Fitting a helical minibinder to an LPD29 domain

The chemical problem at this site was one of mixed character. The target, an LPD29 domain-containing protein from Pokkaliibacter, presented helix, strand and loop together, with greasy side chains lying among charged ones. A minibinder of two helices had to cover the first kind without stranding the second away from water.

The target sequence was: MNATDILAANKRFSDEVKRLSQATEYRHLQRTGAGDVYSTKLASRNIRASLKHRFPGHTFSVRMNGFTEIIVRWEGGPTRDEVHETIGAFRAGSYDTHQDMYIEHRTPWHQVFGSVKHIHLSHSRPARTEPGA

The starting binder was: SREERELKEMIKALQNEINFLEQAIKLLKKESGGHSSEESEDAEEFREQIKNNQARIRDLQKELRRVEEEEERRRQ

The predicted pose of the binder on its target:
Amino acid sequence: MNATDILAANKRFSDEVKRLSQATEYRHLQRTGAGDVYSTKLASRNIRASLKHRFPGHTFSVRMNGFTEIIVRWEGGPTRDEVHETIGAFRAGSYDTHQDMYIEHRTPWHQVFGSVKHIHLSHSRPARTEPGA
Amino acid sequence: SREERELKEMIKALQNEINFLEQAIKLLKKESGGHSSEESEDAEEFREQIKNNQARIRDLQKELRRVEEEEERRRQ
Repeated sequence: MNATDILAANKRFSDEVKRLSQATEYRHLQRTGAGDVYSTKLASRNIRASLKHRFPGHTFSVRMNGFTEIIVRWEGGPTRDEVHETIGAFRAGSYDTHQDMYIEHRTPWHQVFGSVKHIHLSHSRPARTEPGA
Repeated sequence: SREERELKEMIKALQNEINFLEQAIKLLKKESGGHSSEESEDAEEFREQIKNNQARIRDLQKELRRVEEEEERRRQ
């Protein structure tokens, strides 16, 4: 990789960080403070805010499990896919099926709003939908 | 434990990012013909990112030590 490619990539990254930091559509989210990038605690707060903003009629439990995982629990309401679409950007990496390992990548979203390695989604149906259990 | 393993993976990823940023700074200095590139805004952004990642690594290492101490206590 040469200097031109590095500068272009950094400019794209920095421009998106600035855009996200100033974006009014995310005014309900807290921005990263100085010196505290990739915060899992911030990600937990912002996941909670995102879900409240997108699904205001539903209650979600958002809990940190150590520094590496956030557990999101809810009953009824939106599907797992809808919740994942809403908060998936906070996940700091992806599982690489070729290497069978977790890989971490840095995104502008993570720098502005926080990150977490894993998000566990636990969606339950209301108990009354289960006859005779 | 899984928490230990995952914390170590996060620390390793940040160390790799620091190494990349250090290489990027060296390339930017080389491309400027050896002139003082210390005033370059791009190089300063990379140095700030390095500093932030180093601070994050220290926080994760502190947490890793706590987790390791908890696991050792359970074995005793």

Every structure and every effect on binding described here came from computation, not experiment. Each mutant was built on the best design so far and compared with it.

The E6H+F20Y mutant showed poorer predicted binding. On the binder's first helix, E6 had hydrogen-bonded to target T68 and H118, while F20 had rested against target M1. The mutant had no reliable pose, and the cost could not be divided between the substitutions. The starting design stayed.

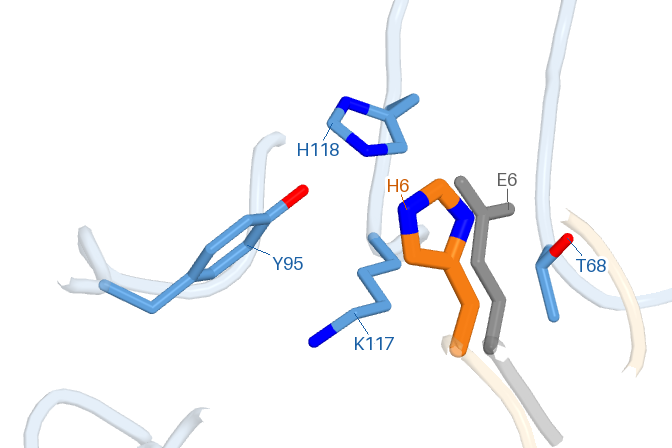
E6H is shown near target T68, K117 and H118, with the old side chain gray, the new one orange and the target's residues blue. Each close-up shows one of several predicted models, with close polar atoms joined by dashes; only those that persist from model to model count as bonds in the text.

With E6D in place, the binder plausibly bound better, according to the model. Aspartate kept the charge on a side chain one carbon shorter. It still lay against target T68 and K117 and hydrogen-bonded to H118, although the bond to T68 disappeared. Perhaps the shorter, less flexible acid sat more comfortably here. E6D was carried forward.

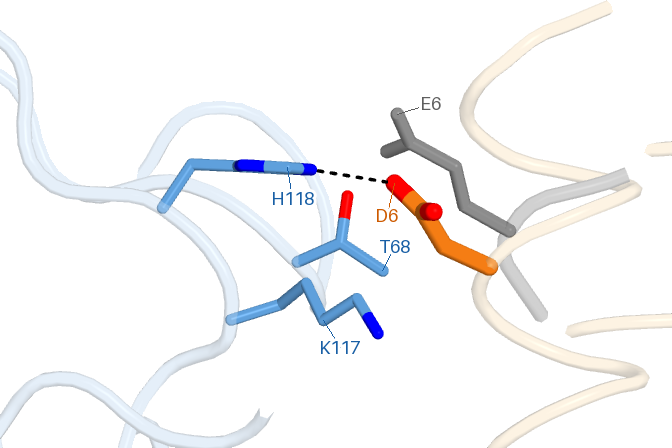
E6D is shown with target T68, K117 and H118.

E31M undermined the predicted interaction and was dropped. Late in the first helix, the glutamate had leaned on target A3, which methionine only grazed. Binder L27 also lost touch with target N2, and binder N52 with target V37. A greasier side chain evidently did not guarantee closer packing.

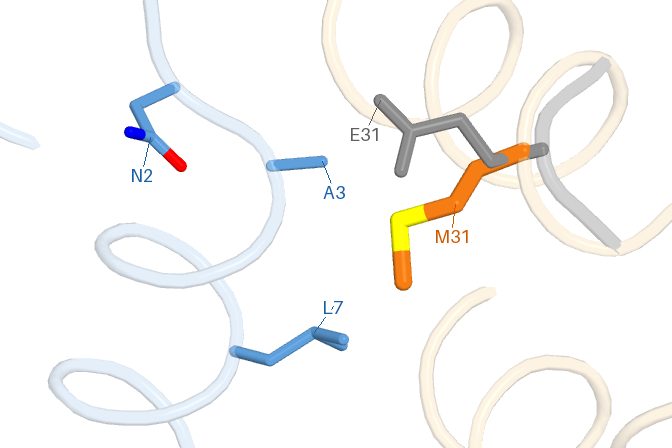
E31M is shown with target N2, A3 and L7.

With F46D, computed binding came out far weaker than for the best design so far. The phenylalanine, on the binder's second helix, had covered target I6 and N10, and without it the model could not place the binder with confidence. Trading a broad ring for a small charge probably removed packing and made the position costly to bury. F46 stayed.

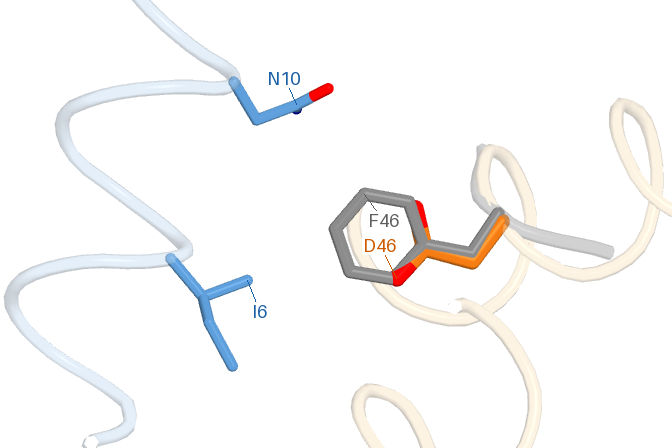
F46D is shown with target I6 and N10, the mutant laid onto the earlier design's pose.

Then came L14W+F46L, which tended to worsen modelled binding. On the first helix, tryptophan kept the old leucine's contact with target Y38 and added R106. At binder position 46, leucine reached target N10 but no longer I6, and binder Q49 lost its hydrogen bond to target R106. The smaller side chain at 46 may have mattered, but neither substitution was tested alone, and neither was kept.

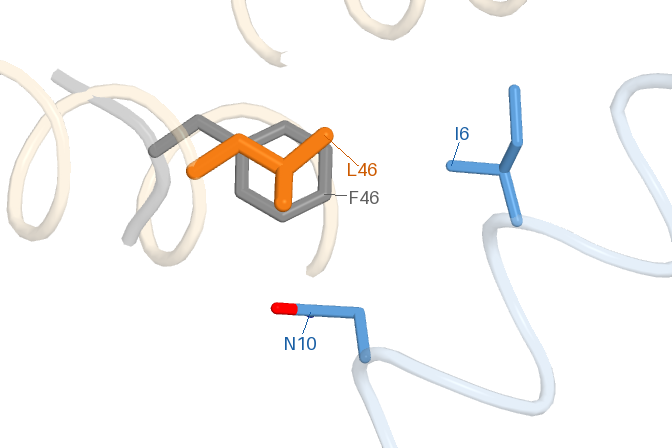
F46L is shown with target I6 and N10.

The R2K mutant showed far poorer predicted binding and was discarded. At the start of the binder, arginine had formed a salt bridge with target E69 and had both stacked against and hydrogen-bonded to target H118. Lysine preserved the charge, yet gave no trustworthy pose. The site seemed to need arginine's flat guanidinium group, which can serve neighboring partners at once.

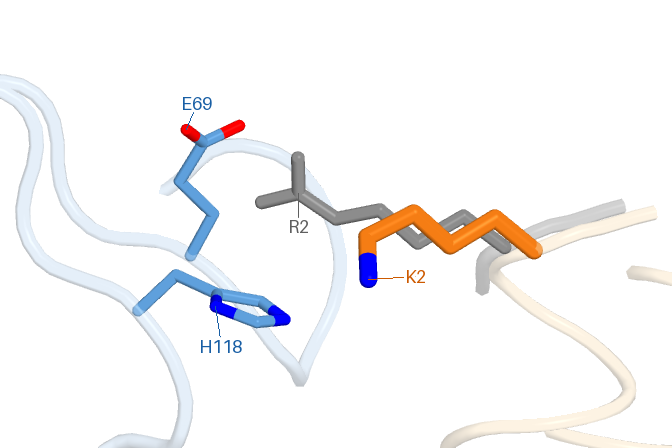
R2K is shown with target E69 and H118, the mutant laid onto the earlier design's pose.

Carrying A13G+L60A, the binder was expected to bind worse. Binder A13 had had no lasting contact, and glycine there merely brushed target Y102. On the second helix, alanine gave up L60's faint touch on target F67. The pose shifted, and binder R56 lost its hydrogen bond to the backbone of target Y38 and came near target R106, another positive charge. Glycine may have loosened the helix, though either substitution could have been responsible. Both were dropped.

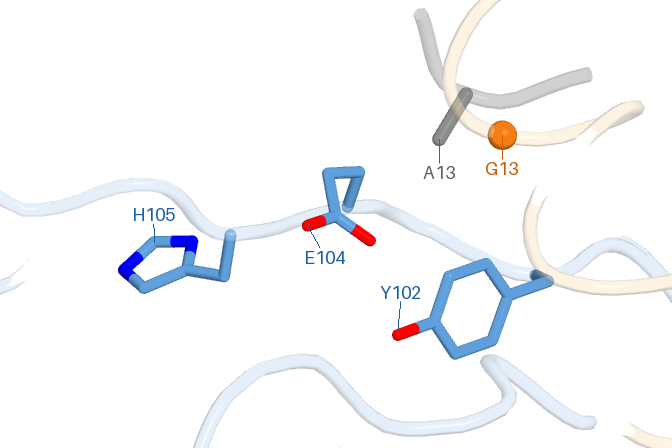
A13G is shown with target Y102, E104 and H105.

L27A weakened the modelled interaction. This leucine on the first helix had nestled against target N2 and A3, whereas alanine made only glancing contact with A3 and I6. Binder N52 also came away from target V37. A methyl group was presumably too short to fill the space, so L27 remained.

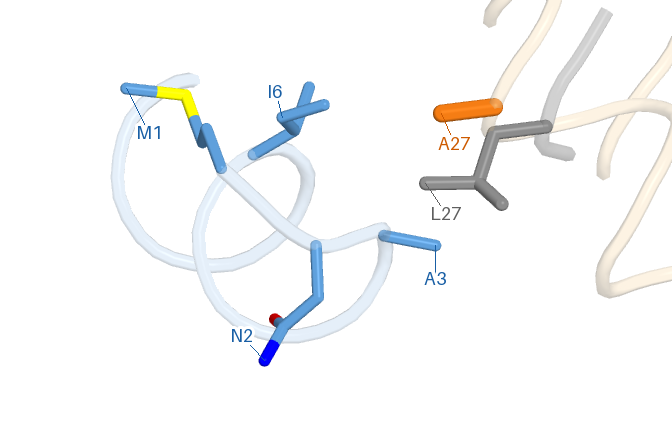
L27A is shown with target M1, N2, A3 and I6.

With F20V, predicted binding came out weaker than for the best design so far. The binder's ring had reached target M1 and Y102, while valine held no consistent contact at all. Reach probably mattered here as well as greasiness, and valine is also a poorer helix former. The phenylalanine was retained.

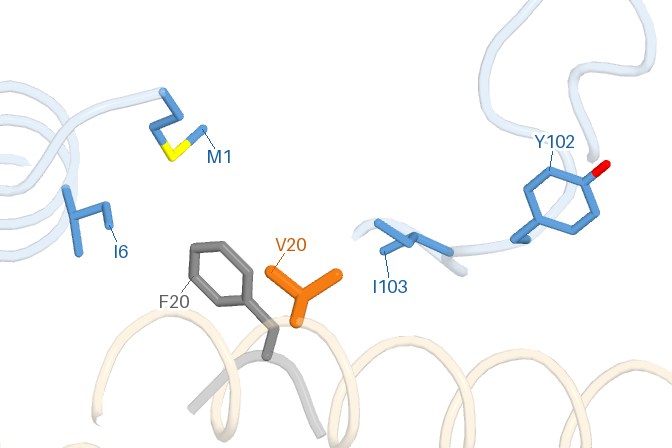
F20V is shown with target M1, I6, Y102 and I103.

Next was D59S+E63Q, which tended to improve computed binding. Both substitutions removed a negative charge from the second helix near target F67. Serine gave up the aspartate's marginal contact with that ring, and glutamine lay against it as glutamate had. Elsewhere, binder E3 met target G66, and binder D6 gained a hydrogen bond to target T68 and packing on H118, although binder Q49 lost its bond to target R106. Less charge beside an aromatic ring may have helped, but the credit belonged to the pair, which was carried forward.

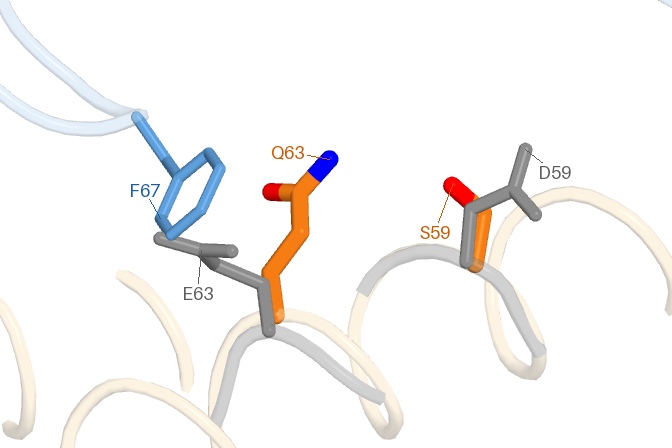
D59S+E63Q is shown with target F67.

The D6E mutant, which restored the original glutamate, showed poorer predicted binding. Like aspartate, it hydrogen-bonded to target T68 and H118, but it packed only against K117, and binder R2 lost its salt bridge to target E69. The extra carbon seemed to disturb this cluster. The shorter acid had now been preferred in both directions, and D6 stayed.

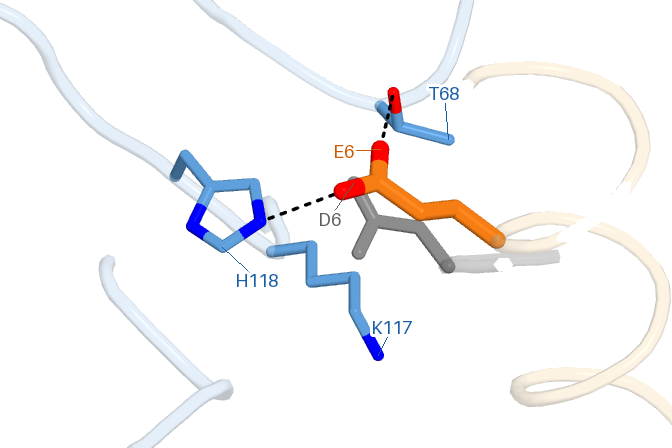
D6E is shown with target T68, K117 and H118.

With R56E in place, the model suggested that the binder bound better. On the second helix, arginine had hydrogen-bonded to the backbone of target Y38. Glutamate bonded to the backbone of D36, V37 and Y38 and settled against G35 and V37. A carboxylate can accept hydrogen bonds from successive backbone NH groups, which was probably what this loop offered. Although binder E3 and D6 lost some packing, R56E joined the best design so far.

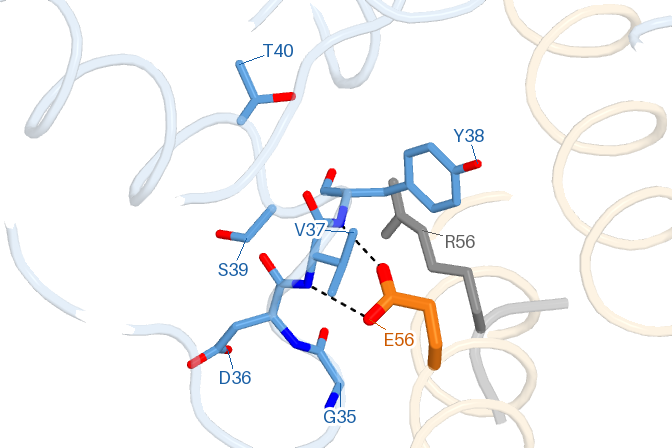
R56E is shown with the target loop from G35 to T40.

N53Y left the predicted interaction essentially undisturbed. The asparagine, on the second helix, had hydrogen-bonded to target R106. Tyrosine packed against that arginine instead, while binder E17 lost its salt bridge to it. The new packing may roughly have paid for the lost polar contacts. With no clear gain, N53 stayed.

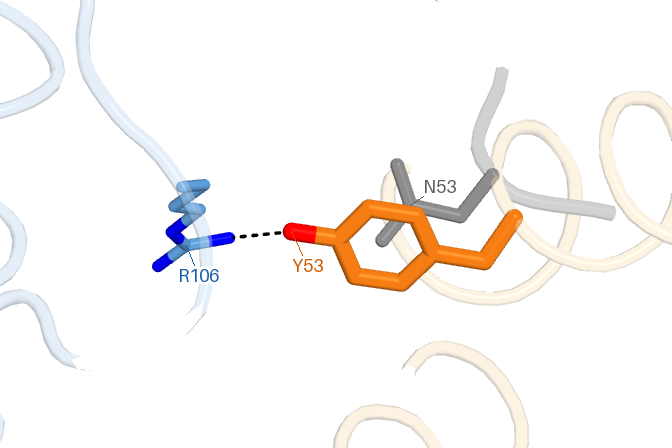
N53Y is shown with target R106.

With L27K+L28V, computed binding came out far weaker than for the best design so far. Binder L27 had covered target A3, I6 and L7, with binder L28 also on target L7. The mutant yielded no dependable pose. A charge on this greasy patch and a shorter neighbor were both plausible liabilities, but their effects could not be separated. Both leucines were kept.

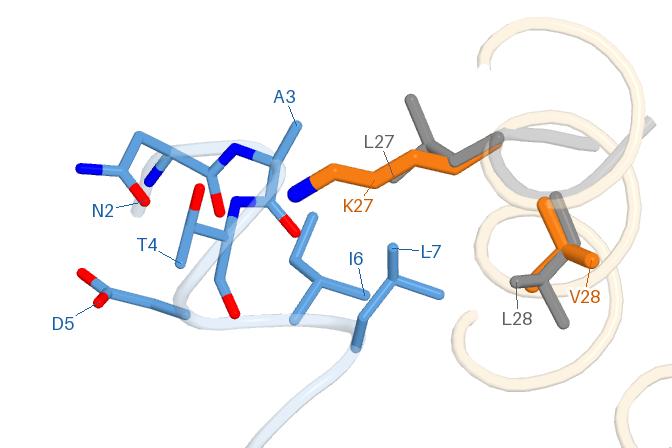
L27K+L28V is shown with target N2 through L7, the mutant laid onto the earlier design's pose.

A24E followed, and it sharply worsened modelled binding. This alanine on the first helix had only skimmed target I6, L7 and N10, yet with glutamate the binder found no convincing placement. Light contact did not necessarily mean spare room, and a larger, charged group probably could not fit so near the target's nonpolar side chains. A24 remained.

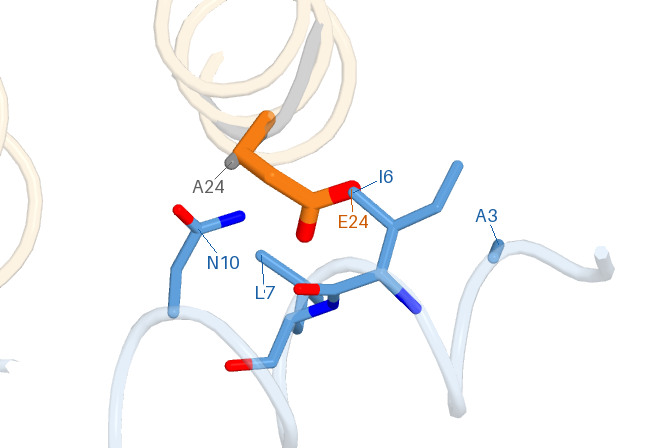
A24E is shown with target A3, I6, L7 and N10, the mutant laid onto the earlier design's pose.

The E9A mutant showed far poorer predicted binding, and its pose was uncertain. Binder E9, on the first helix, had bridged to target K117 in the starting design, but it had no persistent partner in the best design so far. The contacts therefore did not explain the loss. The substitution was rejected.

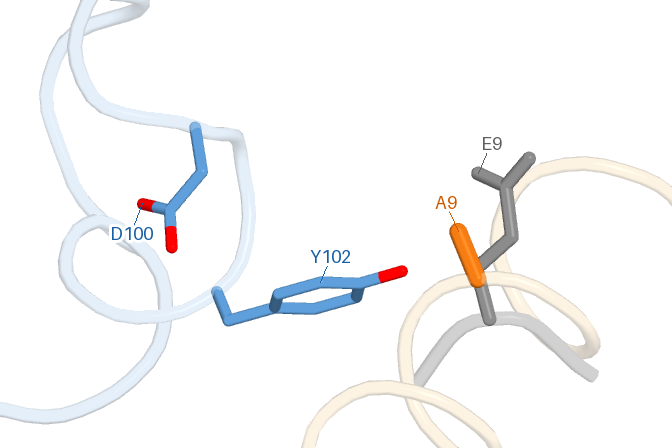
E9A is shown with target D100 and Y102.

With E9K, the binder was predicted to bind much worse. Lysine, like the glutamate, had no regular target partner. Binder D6 lost its hydrogen bond to target T68, while binder E3 and Q49 picked up contacts with target G66 and F13. Since both removing and reversing the charge had fared badly, a longer-range electrostatic role was conceivable, though the contacts did not establish one. E9 stayed.

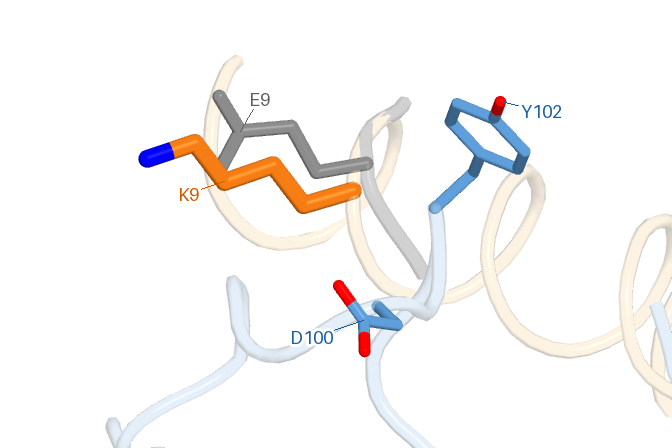
E9K is shown with target D100 and Y102.

V67R severely undermined the computed interaction. Late in the second helix, the valine had rested on target F67. Arginine did not hold that contact, and the neighboring binder R66 lost the ring too, though binder E3 gained target G66. A compact nonpolar group apparently suited this spot better than a long, charged one, and V67 was kept.

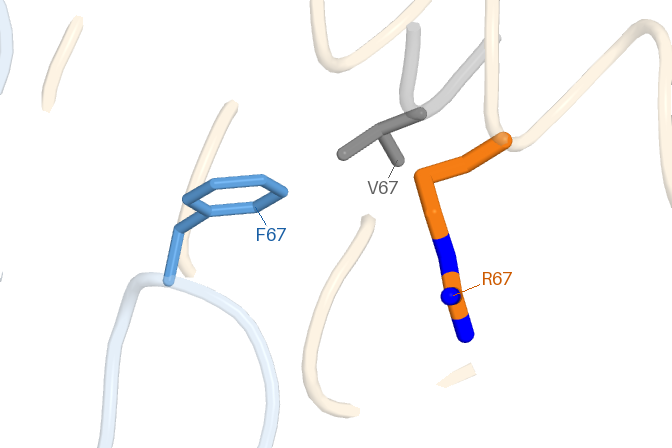
V67R is shown with target F67.

With F46T, predicted binding came out far weaker than for the best design so far. The binder's ring had by now been lying on target N10 and K11, whereas threonine touched L7 instead. Binder R2 lost its salt bridge to target E69, and binder E45 its hydrogen bond to target S14, and new contacts elsewhere did not compensate. Together with the aspartate and leucine mutants, this suggested a need for a large nonpolar surface at position 46. F46 was retained.

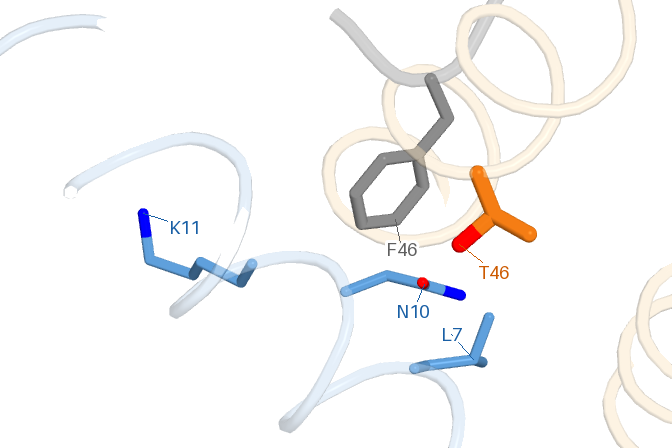
F46T is shown with target L7, N10 and K11.

The best design overall thus carried E6D+R56E+D59S+E63Q. It had a confidently modelled interface and was predicted to bind far better than the starting design.

Its sequence was: SREERDLKEMIKALQNEINFLEQAIKLLKKESGGHSSEESEDAEEFREQIKNNQAEIRSLQKQLRRVEEEEERRRQ

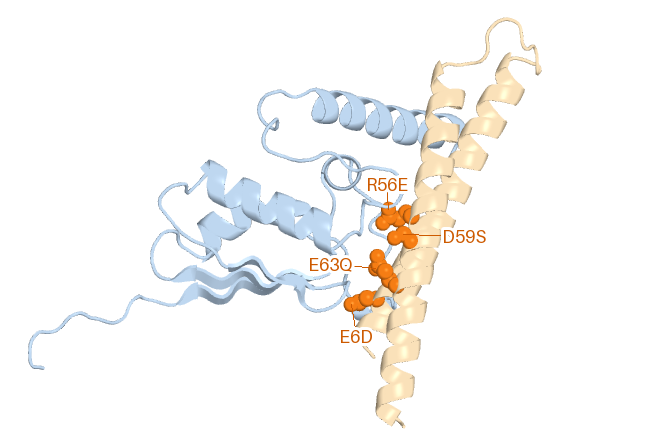
The whole final complex is shown with the target pale blue, the binder pale orange and the side chains that differ from the start as orange spheres.

So what did this target want? Against its first helix, around A3, I6, L7 and N10, the predictions favored nonpolar binder side chains of the right size: phenylalanine at 20 and 46, leucine at 27 and probably 28, and a small alanine at 24. At target E69, T68 and H118, they favored arginine at binder position 2 and the short acid aspartate at 6. The backbone of target D36 to Y38 was best served by glutamate at binder position 56, and target F67 by valine at 67, with neutral residues at 59 and 63 favored as a pair. Target R106 accepted either asparagine or tyrosine at binder position 53.

The predictions argued against shrinking the binder's large nonpolar side chains, putting charge at 24, 46 or 67, and treating lysine as arginine's equal at 2. They also favored keeping the binder's glutamates at 31 and at 9, even though E9 ended with no steady partner on the target.